Mutating a nanobody against a SiaC family protein

The target is a SiaC family regulatory phosphoprotein domain-containing protein from unclassified Bacteroidota.

Target sequence: MEKIIINNQSGDTPKITLDKEANVFEICGKSFPENAVEFYSPVIKWINEYAQSPNPETIFTINLDYFNSSSSKKIFEILMKLEQITTTGGNILVKWYYDENDDVMFTRSKDIQDVLDIPIEFIKKTKPK

Starting nanobody: QVQLVESGGGSVQPGESLRLSCQASGRSVSNMEMAWYRQAPGKQRELVARIFRSGRTVYGDSAWGRFTISRDNTRNTVYLQMTSLNVEDTAVYYCNGVPYGDISEDEPPFYWGRGTQVTVSS

Backbone model:
Amino acid sequence: MEKIIINNQSGDTPKITLDKEANVFEICGKSFPENAVEFYSPVIKWINEYAQSPNPETIFTINLDYFNSSSSKKIFEILMKLEQITTTGGNILVKWYYDENDDVMFTRSKDIQDVLDIPIEFIKKTKPK
Amino acid sequence: QVQLVESGGGSVQPGESLRLSCQASGRSVSNMEMAWYRQAPGKQRELVARIFRSGRTVYGDSAWGRFTISRDNTRNTVYLQMTSLNVEDTAVYYCNGVPYGDISEDEPPFYWGRGTQVTVSS
Repeated sequence: MEKIIINNQSGDTPKITLDKEANVFEICGKSFPENAVEFYSPVIKWINEYAQSPNPETIFTINLDYFNSSSSKKIFEILMKLEQITTTGGNILVKWYYDENDDVMFTRSKDIQDVLDIPIEFIKKTKPK
Repeated sequence: QVQLVESGGGSVQPGESLRLSCQASGRSVSNMEMAWYRQAPGKQRELVARIFRSGRTVYGDSAWGRFTISRDNTRNTVYLQMTSLNVEDTAVYYCNGVPYGDISEDEPPFYWGRGTQVTVSS
């Protein structure tokens, strides 16, 4: 399947890499697009197709400095699609990076873990000296 | 450091039953997603059964209705009860674990046992 690469040119949408052949799955940066449904629609479609015939081991990285509430709903939809991998025979781990001073983002990620049967590793980002 | 050790494999005749065990050390099986996979000669490794932290289970197509995965937190062990075995069940069976929560940067994301051989032949 064709890979998706979305570059963060304006700073209001994240960089997204979805590459089955390279086994790279990343959402990085900041997410407050004008239309989250429109921005994430091709990403969610890709992930839904991938989850039907996934690689044997998938590590999906979420490294967002900020995302608004409409993006939060789309991230949850993405994680629901990734959960399907556990039923199609693949292994999945989500690596969720969070700022040590951002309690709201950490709380949201923990709430998601309580609802979904998907392993999430929470990785604290420390600021450079 | 997590280690997964399978046991209980062996040779059986068609129609018989067998129970596999996966003893874990280094982390509780209740804080991992645990699974059994198998690989027959010349075939790709396939999911047999998975048990989530929640206790929910998922079965691969080949295991449906015949195999049962279970977890014993006291013994830190995951089991695969296999019934109505047939020749197509001949494979090496592997225990697999994916940790939840705080994982050290030096830990691998996916743990595998060495496998235990199951042979079904008349």

The structures and binding effects here are model predictions, so experiments might show something different.

1. We begin with E to I at position 33 and F to I at position 110 of the nanobody, numbering each chain sequentially. Predicted affinity decreases sharply against the starting design, our parent. In the parent, E33 rests on target P119, while F110 spreads over target E57, I59, N91, I92 and L93. Isoleucine may be too small to replace that ring, but the variant has no reliable pose, and either mutation could be responsible.

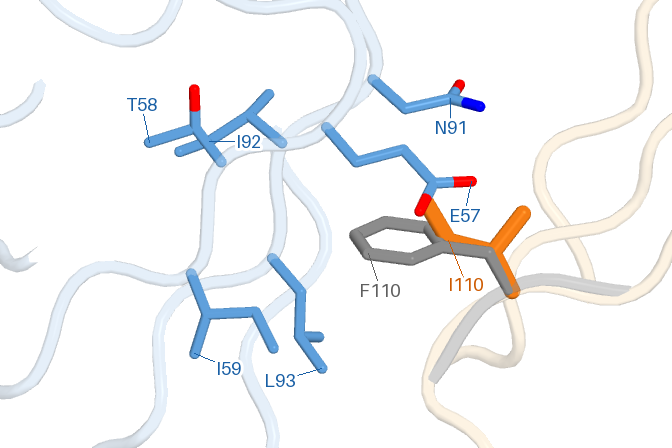
F to I at position 110, overlaid on the parent's pose, with the old side chain gray, the new one orange and target residues, including I59 and L93, blue. These views use one predicted model apiece and draw its polar contacts as dashes; some don't hold up in repeat predictions, and the text doesn't count them.

2. Next come R to Y at position 56 and Y to M at position 100. Predicted affinity decreases steeply. The parent's R56 forms a salt bridge with target D117, and its Y100 lies against target Q113 and P119. Losing the positive charge or the ring could matter, though the variant cannot be placed with confidence.

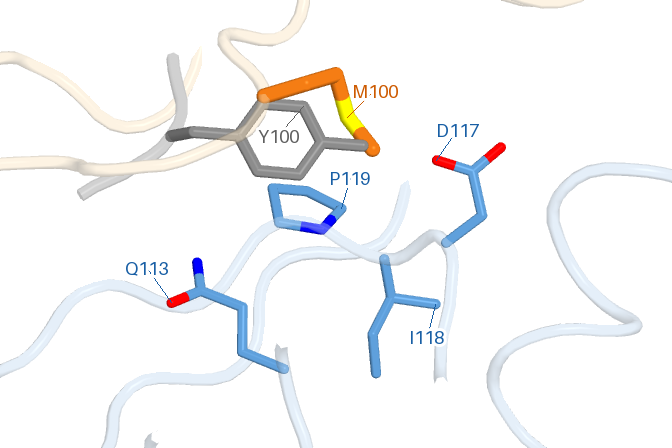
Y to M at position 100, with target Q113, D117, I118 and P119.

3. With P to S at position 99 and G to S at position 101, predicted affinity decreases. Binder position 99 only grazes the target, before and after. G101, however, has a backbone hydrogen bond to target I120 that S101 lacks, and neighboring contacts with target Q113 and E121 also disappear. Proline and glycine both have unusual backbone preferences, so replacing them may reshape this loop, CDR3.

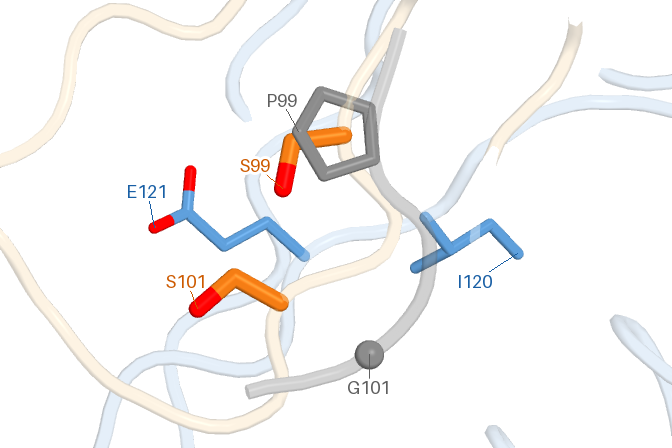
G to S at position 101 and P to S at position 99, with target I120 and E121.

4. This trial pairs E to T at position 33 with Y to F at position 100, and predicted affinity decreases greatly. Both original residues touch target P119. Phenylalanine keeps the ring and drops only the hydroxyl, but with a second mutation and no dependable pose, we cannot conclude that the hydroxyl is needed.

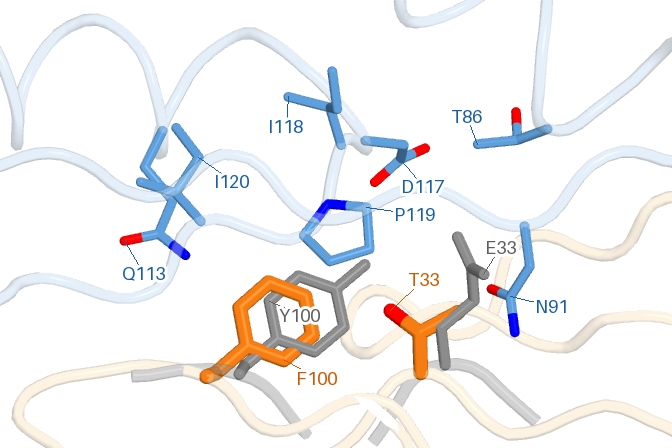
Y to F at position 100 and E to T at position 33, with target residues including Q113, D117 and P119.

5. Now take P to Y at position 109 and F to I at position 110. The result is a large decrease in predicted affinity. In the parent, P109 joins F110 against target I59; the variant's contacts are uncertain. Isoleucine at 110 is shared with trial 1, which suggests that the ring matters without isolating it.

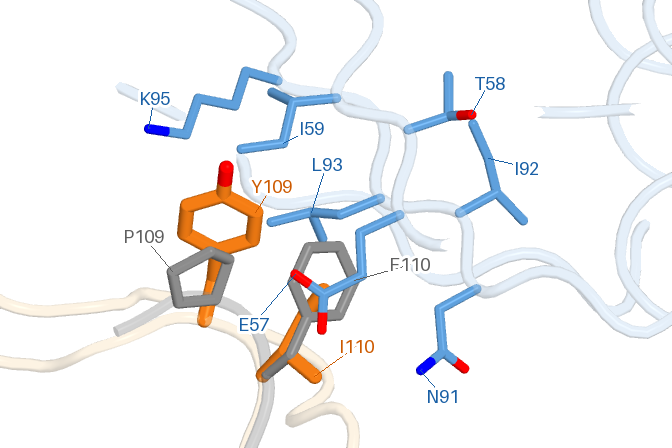
F to I at position 110 and P to Y at position 109, overlaid on the parent's pose near target I59, L93 and K95.

6. After R to L at position 53 and N to R at position 96, predicted affinity decreases sharply. The parent's R53 only brushes target Q113, whereas its N96 hydrogen-bonds to target N91. A long, charged arginine may not fit where a short amide does, although no trustworthy pose is available to check.

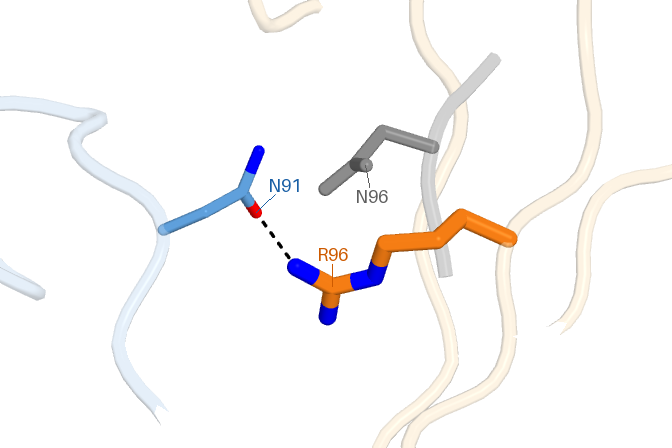
N to R at position 96, with target N91.

7. The mutations I to Y at position 103 and E to D at position 107 leave predicted affinity essentially unchanged, and we keep the parent. Tyrosine leans on target E121 as isoleucine does, and neither acid at binder position 107 makes a lasting contact. Both sites seem to tolerate these swaps.

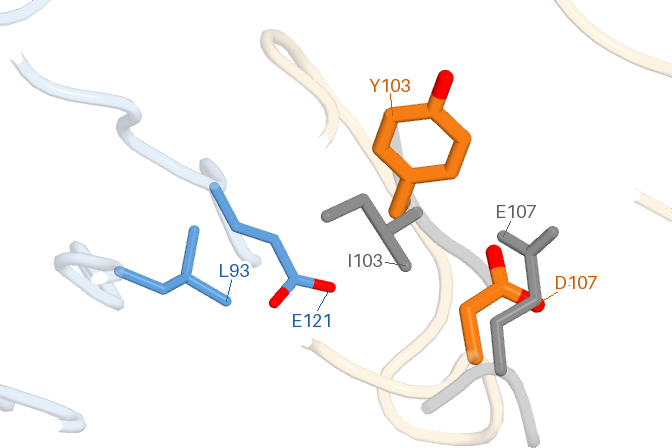
I to Y at position 103 and E to D at position 107, with target L93 and E121.

8. Next come S to R at position 54 and P to G at position 109. Predicted affinity increases, and this becomes the parent. Binder S54 hydrogen-bonds to target D117; arginine makes a salt bridge there and reaches the backbone of target D114 and V115. Glycine gives up proline's contact with target I59, while binder G101 gains a backbone hydrogen bond to target F122. A more flexible CDR3 may settle better along that strand, but either mutation could supply the gain.

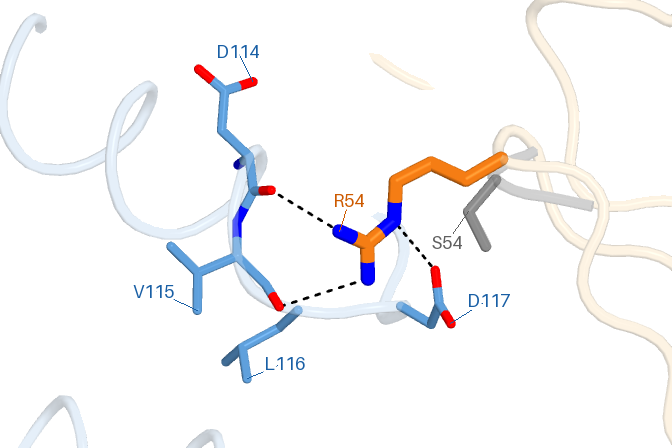
S to R at position 54, with target D114 through D117.

9. With D to V at position 102 and E to M at position 105, predicted affinity increases, and both are carried forward. Aspartate only skims target Y98 and F122, whereas valine nestles against target F106 and F122, rings that plausibly prefer a nonpolar neighbor. Methionine loses glutamate's contacts with target Y97 and I123. Elsewhere, binder P99 meets target E121 and binder I103 meets target I123, although binder E107 approaches the like charge of target E121. The contacts point toward valine, which is not tested alone.

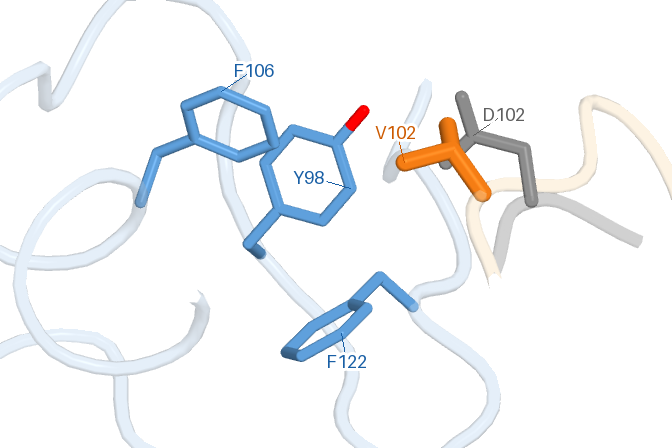
D to V at position 102, with target Y98, F106 and F122.

10. This trial combines R to D at position 53 with V to D at position 102. Predicted affinity decreases steeply. The parent's R53 now forms a salt bridge with target D114, which aspartate would be expected to repel. The other mutation returns a charge to the site facing target F106 and F122. Both explanations are inferences, since the variant has no reliable pose.

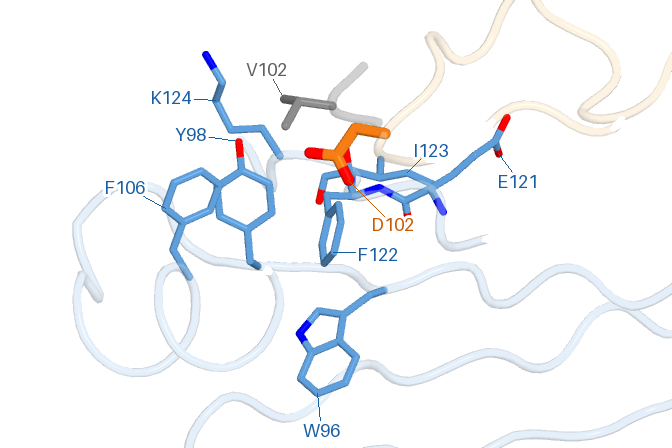
V to D at position 102, overlaid on the parent's pose near target Y98, F106 and F122.

11. For F to R at position 52 and R to D at position 53, the decrease in predicted affinity is large. Binder R52 gains a salt bridge to target D117 but loses the ring's contact with target T86. Binder D53 gives up the bridge to target D114, and binder R54 lets go of target V115. The new charge pair apparently cannot repay these losses.

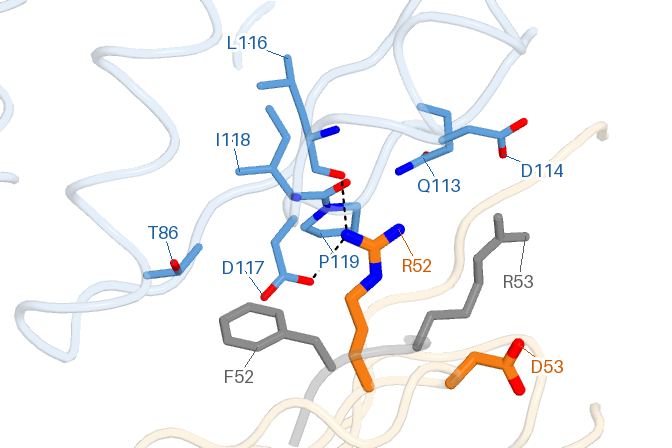
F to R at position 52 and R to D at position 53, with target residues including T86, D114 and D117.

12. Now take F to I at position 52 and F to G at position 110. Predicted affinity decreases greatly. One mutation removes the ring over target T86 and D117, and the other removes the whole side chain covering the patch around target I59 and L93. Lost packing is a likely cause, though the variant's placement is uncertain.

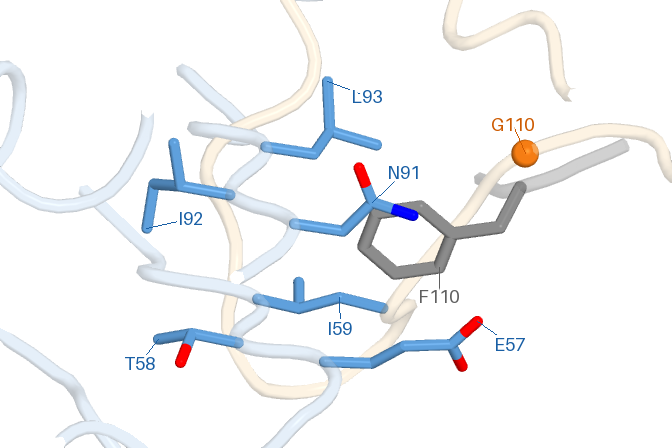
F to G at position 110, overlaid on the parent's pose near target I59, N91 and L93.

13. After E to S at position 33 and R to E at position 50, predicted affinity decreases sharply. Binder E33 touches target P119, while binder R50 hydrogen-bonds to target N91 and the backbone of target T86 and G90. Glutamate cannot donate hydrogen bonds as arginine does, which may explain the loss, but no dependable pose confirms it.

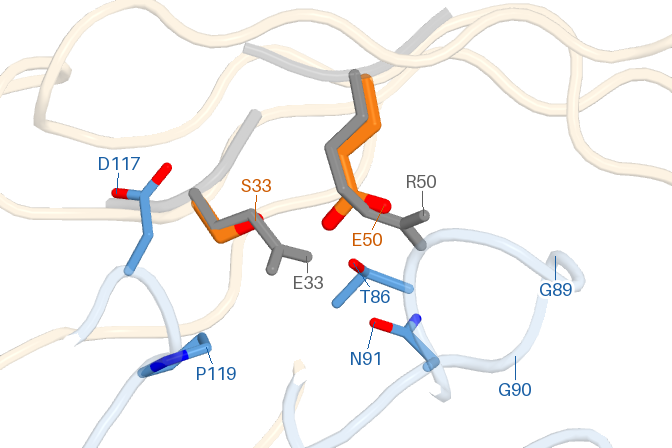
R to E at position 50 and E to S at position 33, with target residues including T86, G90, N91 and P119.

14. The mutations P to H at position 99 and G to L at position 101 decrease predicted affinity. Histidine trades proline's packing against target E121 for glancing contacts, and leucine loses glycine's backbone hydrogen bonds to target I120 and F122. As in trial 3, pairing with this strand seems to depend on the glycine, the proline or both.

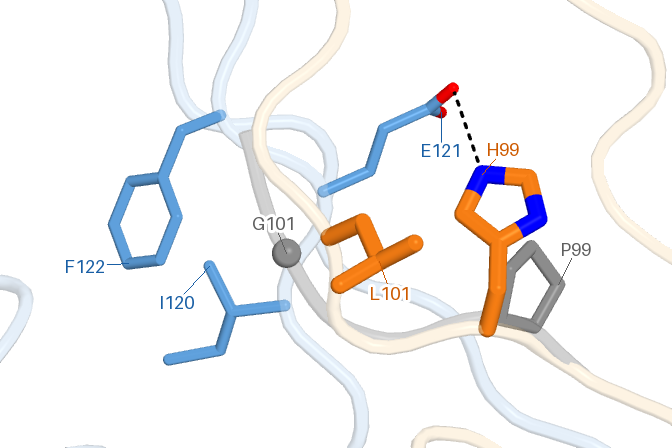
G to L at position 101 and P to H at position 99, with target I120, E121 and F122.

15. This trial pairs E to A at position 33 with R to S at position 54. Predicted affinity increases, giving a new parent. Alanine hardly reaches target P119, and serine exchanges arginine's wider network for a hydrogen bond to target D117. These diminished contacts do not explain the gain. Removing glutamate might spare the cost of burying a charge, yet the variants with isoleucine, threonine or serine there fare poorly, perhaps because of their partner mutations.

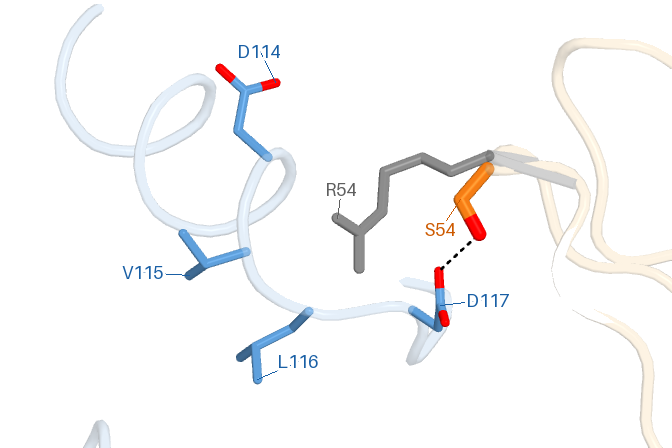
R to S at position 54, with target D114 through D117.

16. With S to R at position 54 and M to D at position 105, predicted affinity holds about level, so the parent stays. Arginine again engages target D114, V115 and D117, and aspartate touches target I123 where methionine has no stable partner. Meanwhile, binder R50 and R53 lose hydrogen bonds to target T86 and Q113, respectively. Gains and losses may cancel.

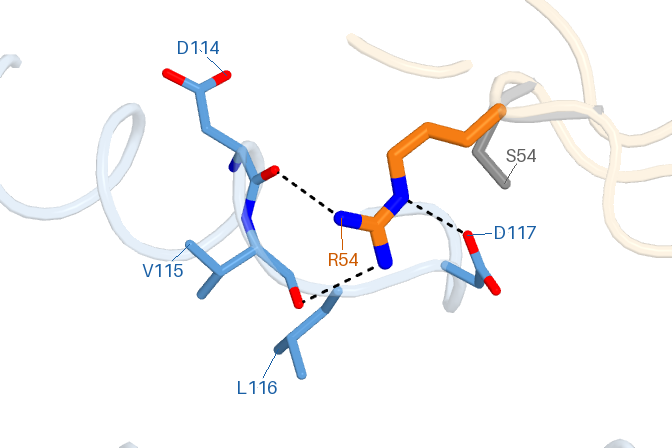
S to R at position 54, with target D114 through D117.

17. Next come F to S at position 52 and D to Y at position 106. Predicted affinity decreases steeply. Serine hydrogen-bonds to target D117 but sacrifices the ring's packing. Binder D106 has a salt bridge to target K95 and a hydrogen bond to target Y97; tyrosine keeps neither, and binder E107 and W112 lose hydrogen bonds too. These losses seem to outweigh removing an acid near target E121.

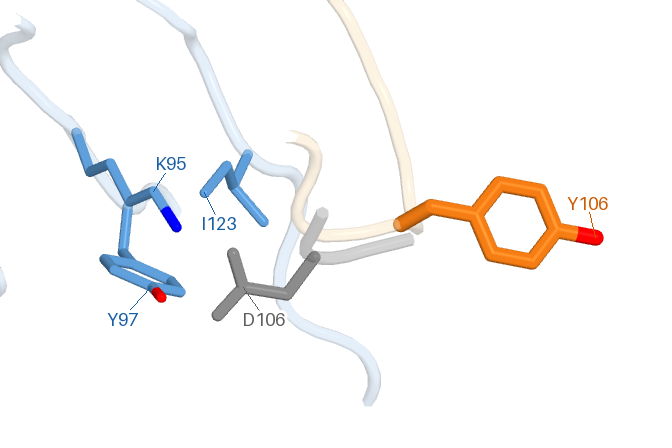
D to Y at position 106, with target K95, Y97 and I123.

The best design comes from trial 15, with a large increase in predicted affinity over the start. It carries E to A at position 33, D to V at position 102, E to M at position 105 and P to G at position 109, with serine restored at 54.

Final nanobody: QVQLVESGGGSVQPGESLRLSCQASGRSVSNMAMAWYRQAPGKQRELVARIFRSGRTVYGDSAWGRFTISRDNTRNTVYLQMTSLNVEDTAVYYCNGVPYGVISMDEPGFYWGRGTQVTVSS

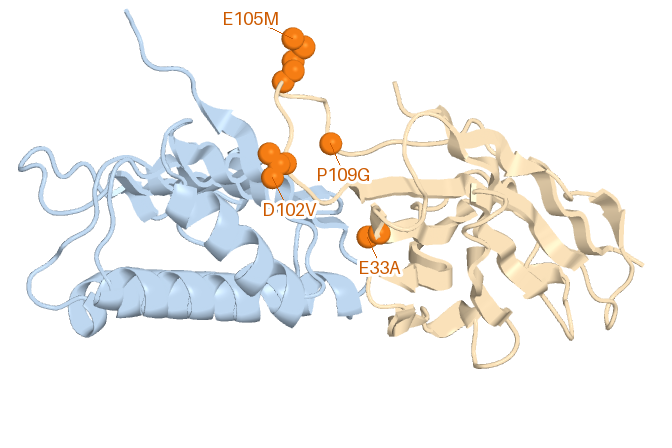
The final complex, with the target pale blue, the binder pale orange and side chains that differ from the start as orange spheres.

So what does this target want? Every trial changes a pair of residues, so these lessons are inferences. The predictions favor a CDR3 that pairs its backbone with target I120 and F122, keeping P99 and G101, with nonpolar V102 against the target's aromatic patch. They favor an acid at binder position 106 for target K95 and Y97, and a broad ring at 110 over target I59 and L93. In CDR2, they favor R50 as a hydrogen-bond donor, F52 for packing, and arginines at 53 and 56 near the target's acidic D114 and D117. The best design also keeps N96 and Y100, with a small alanine at 33, while position 54 accepts serine or arginine. The predictions argue against acids at binder positions 50, 53 and 102, against removing the rings at 52 and 110, and against replacing P99 and G101 together.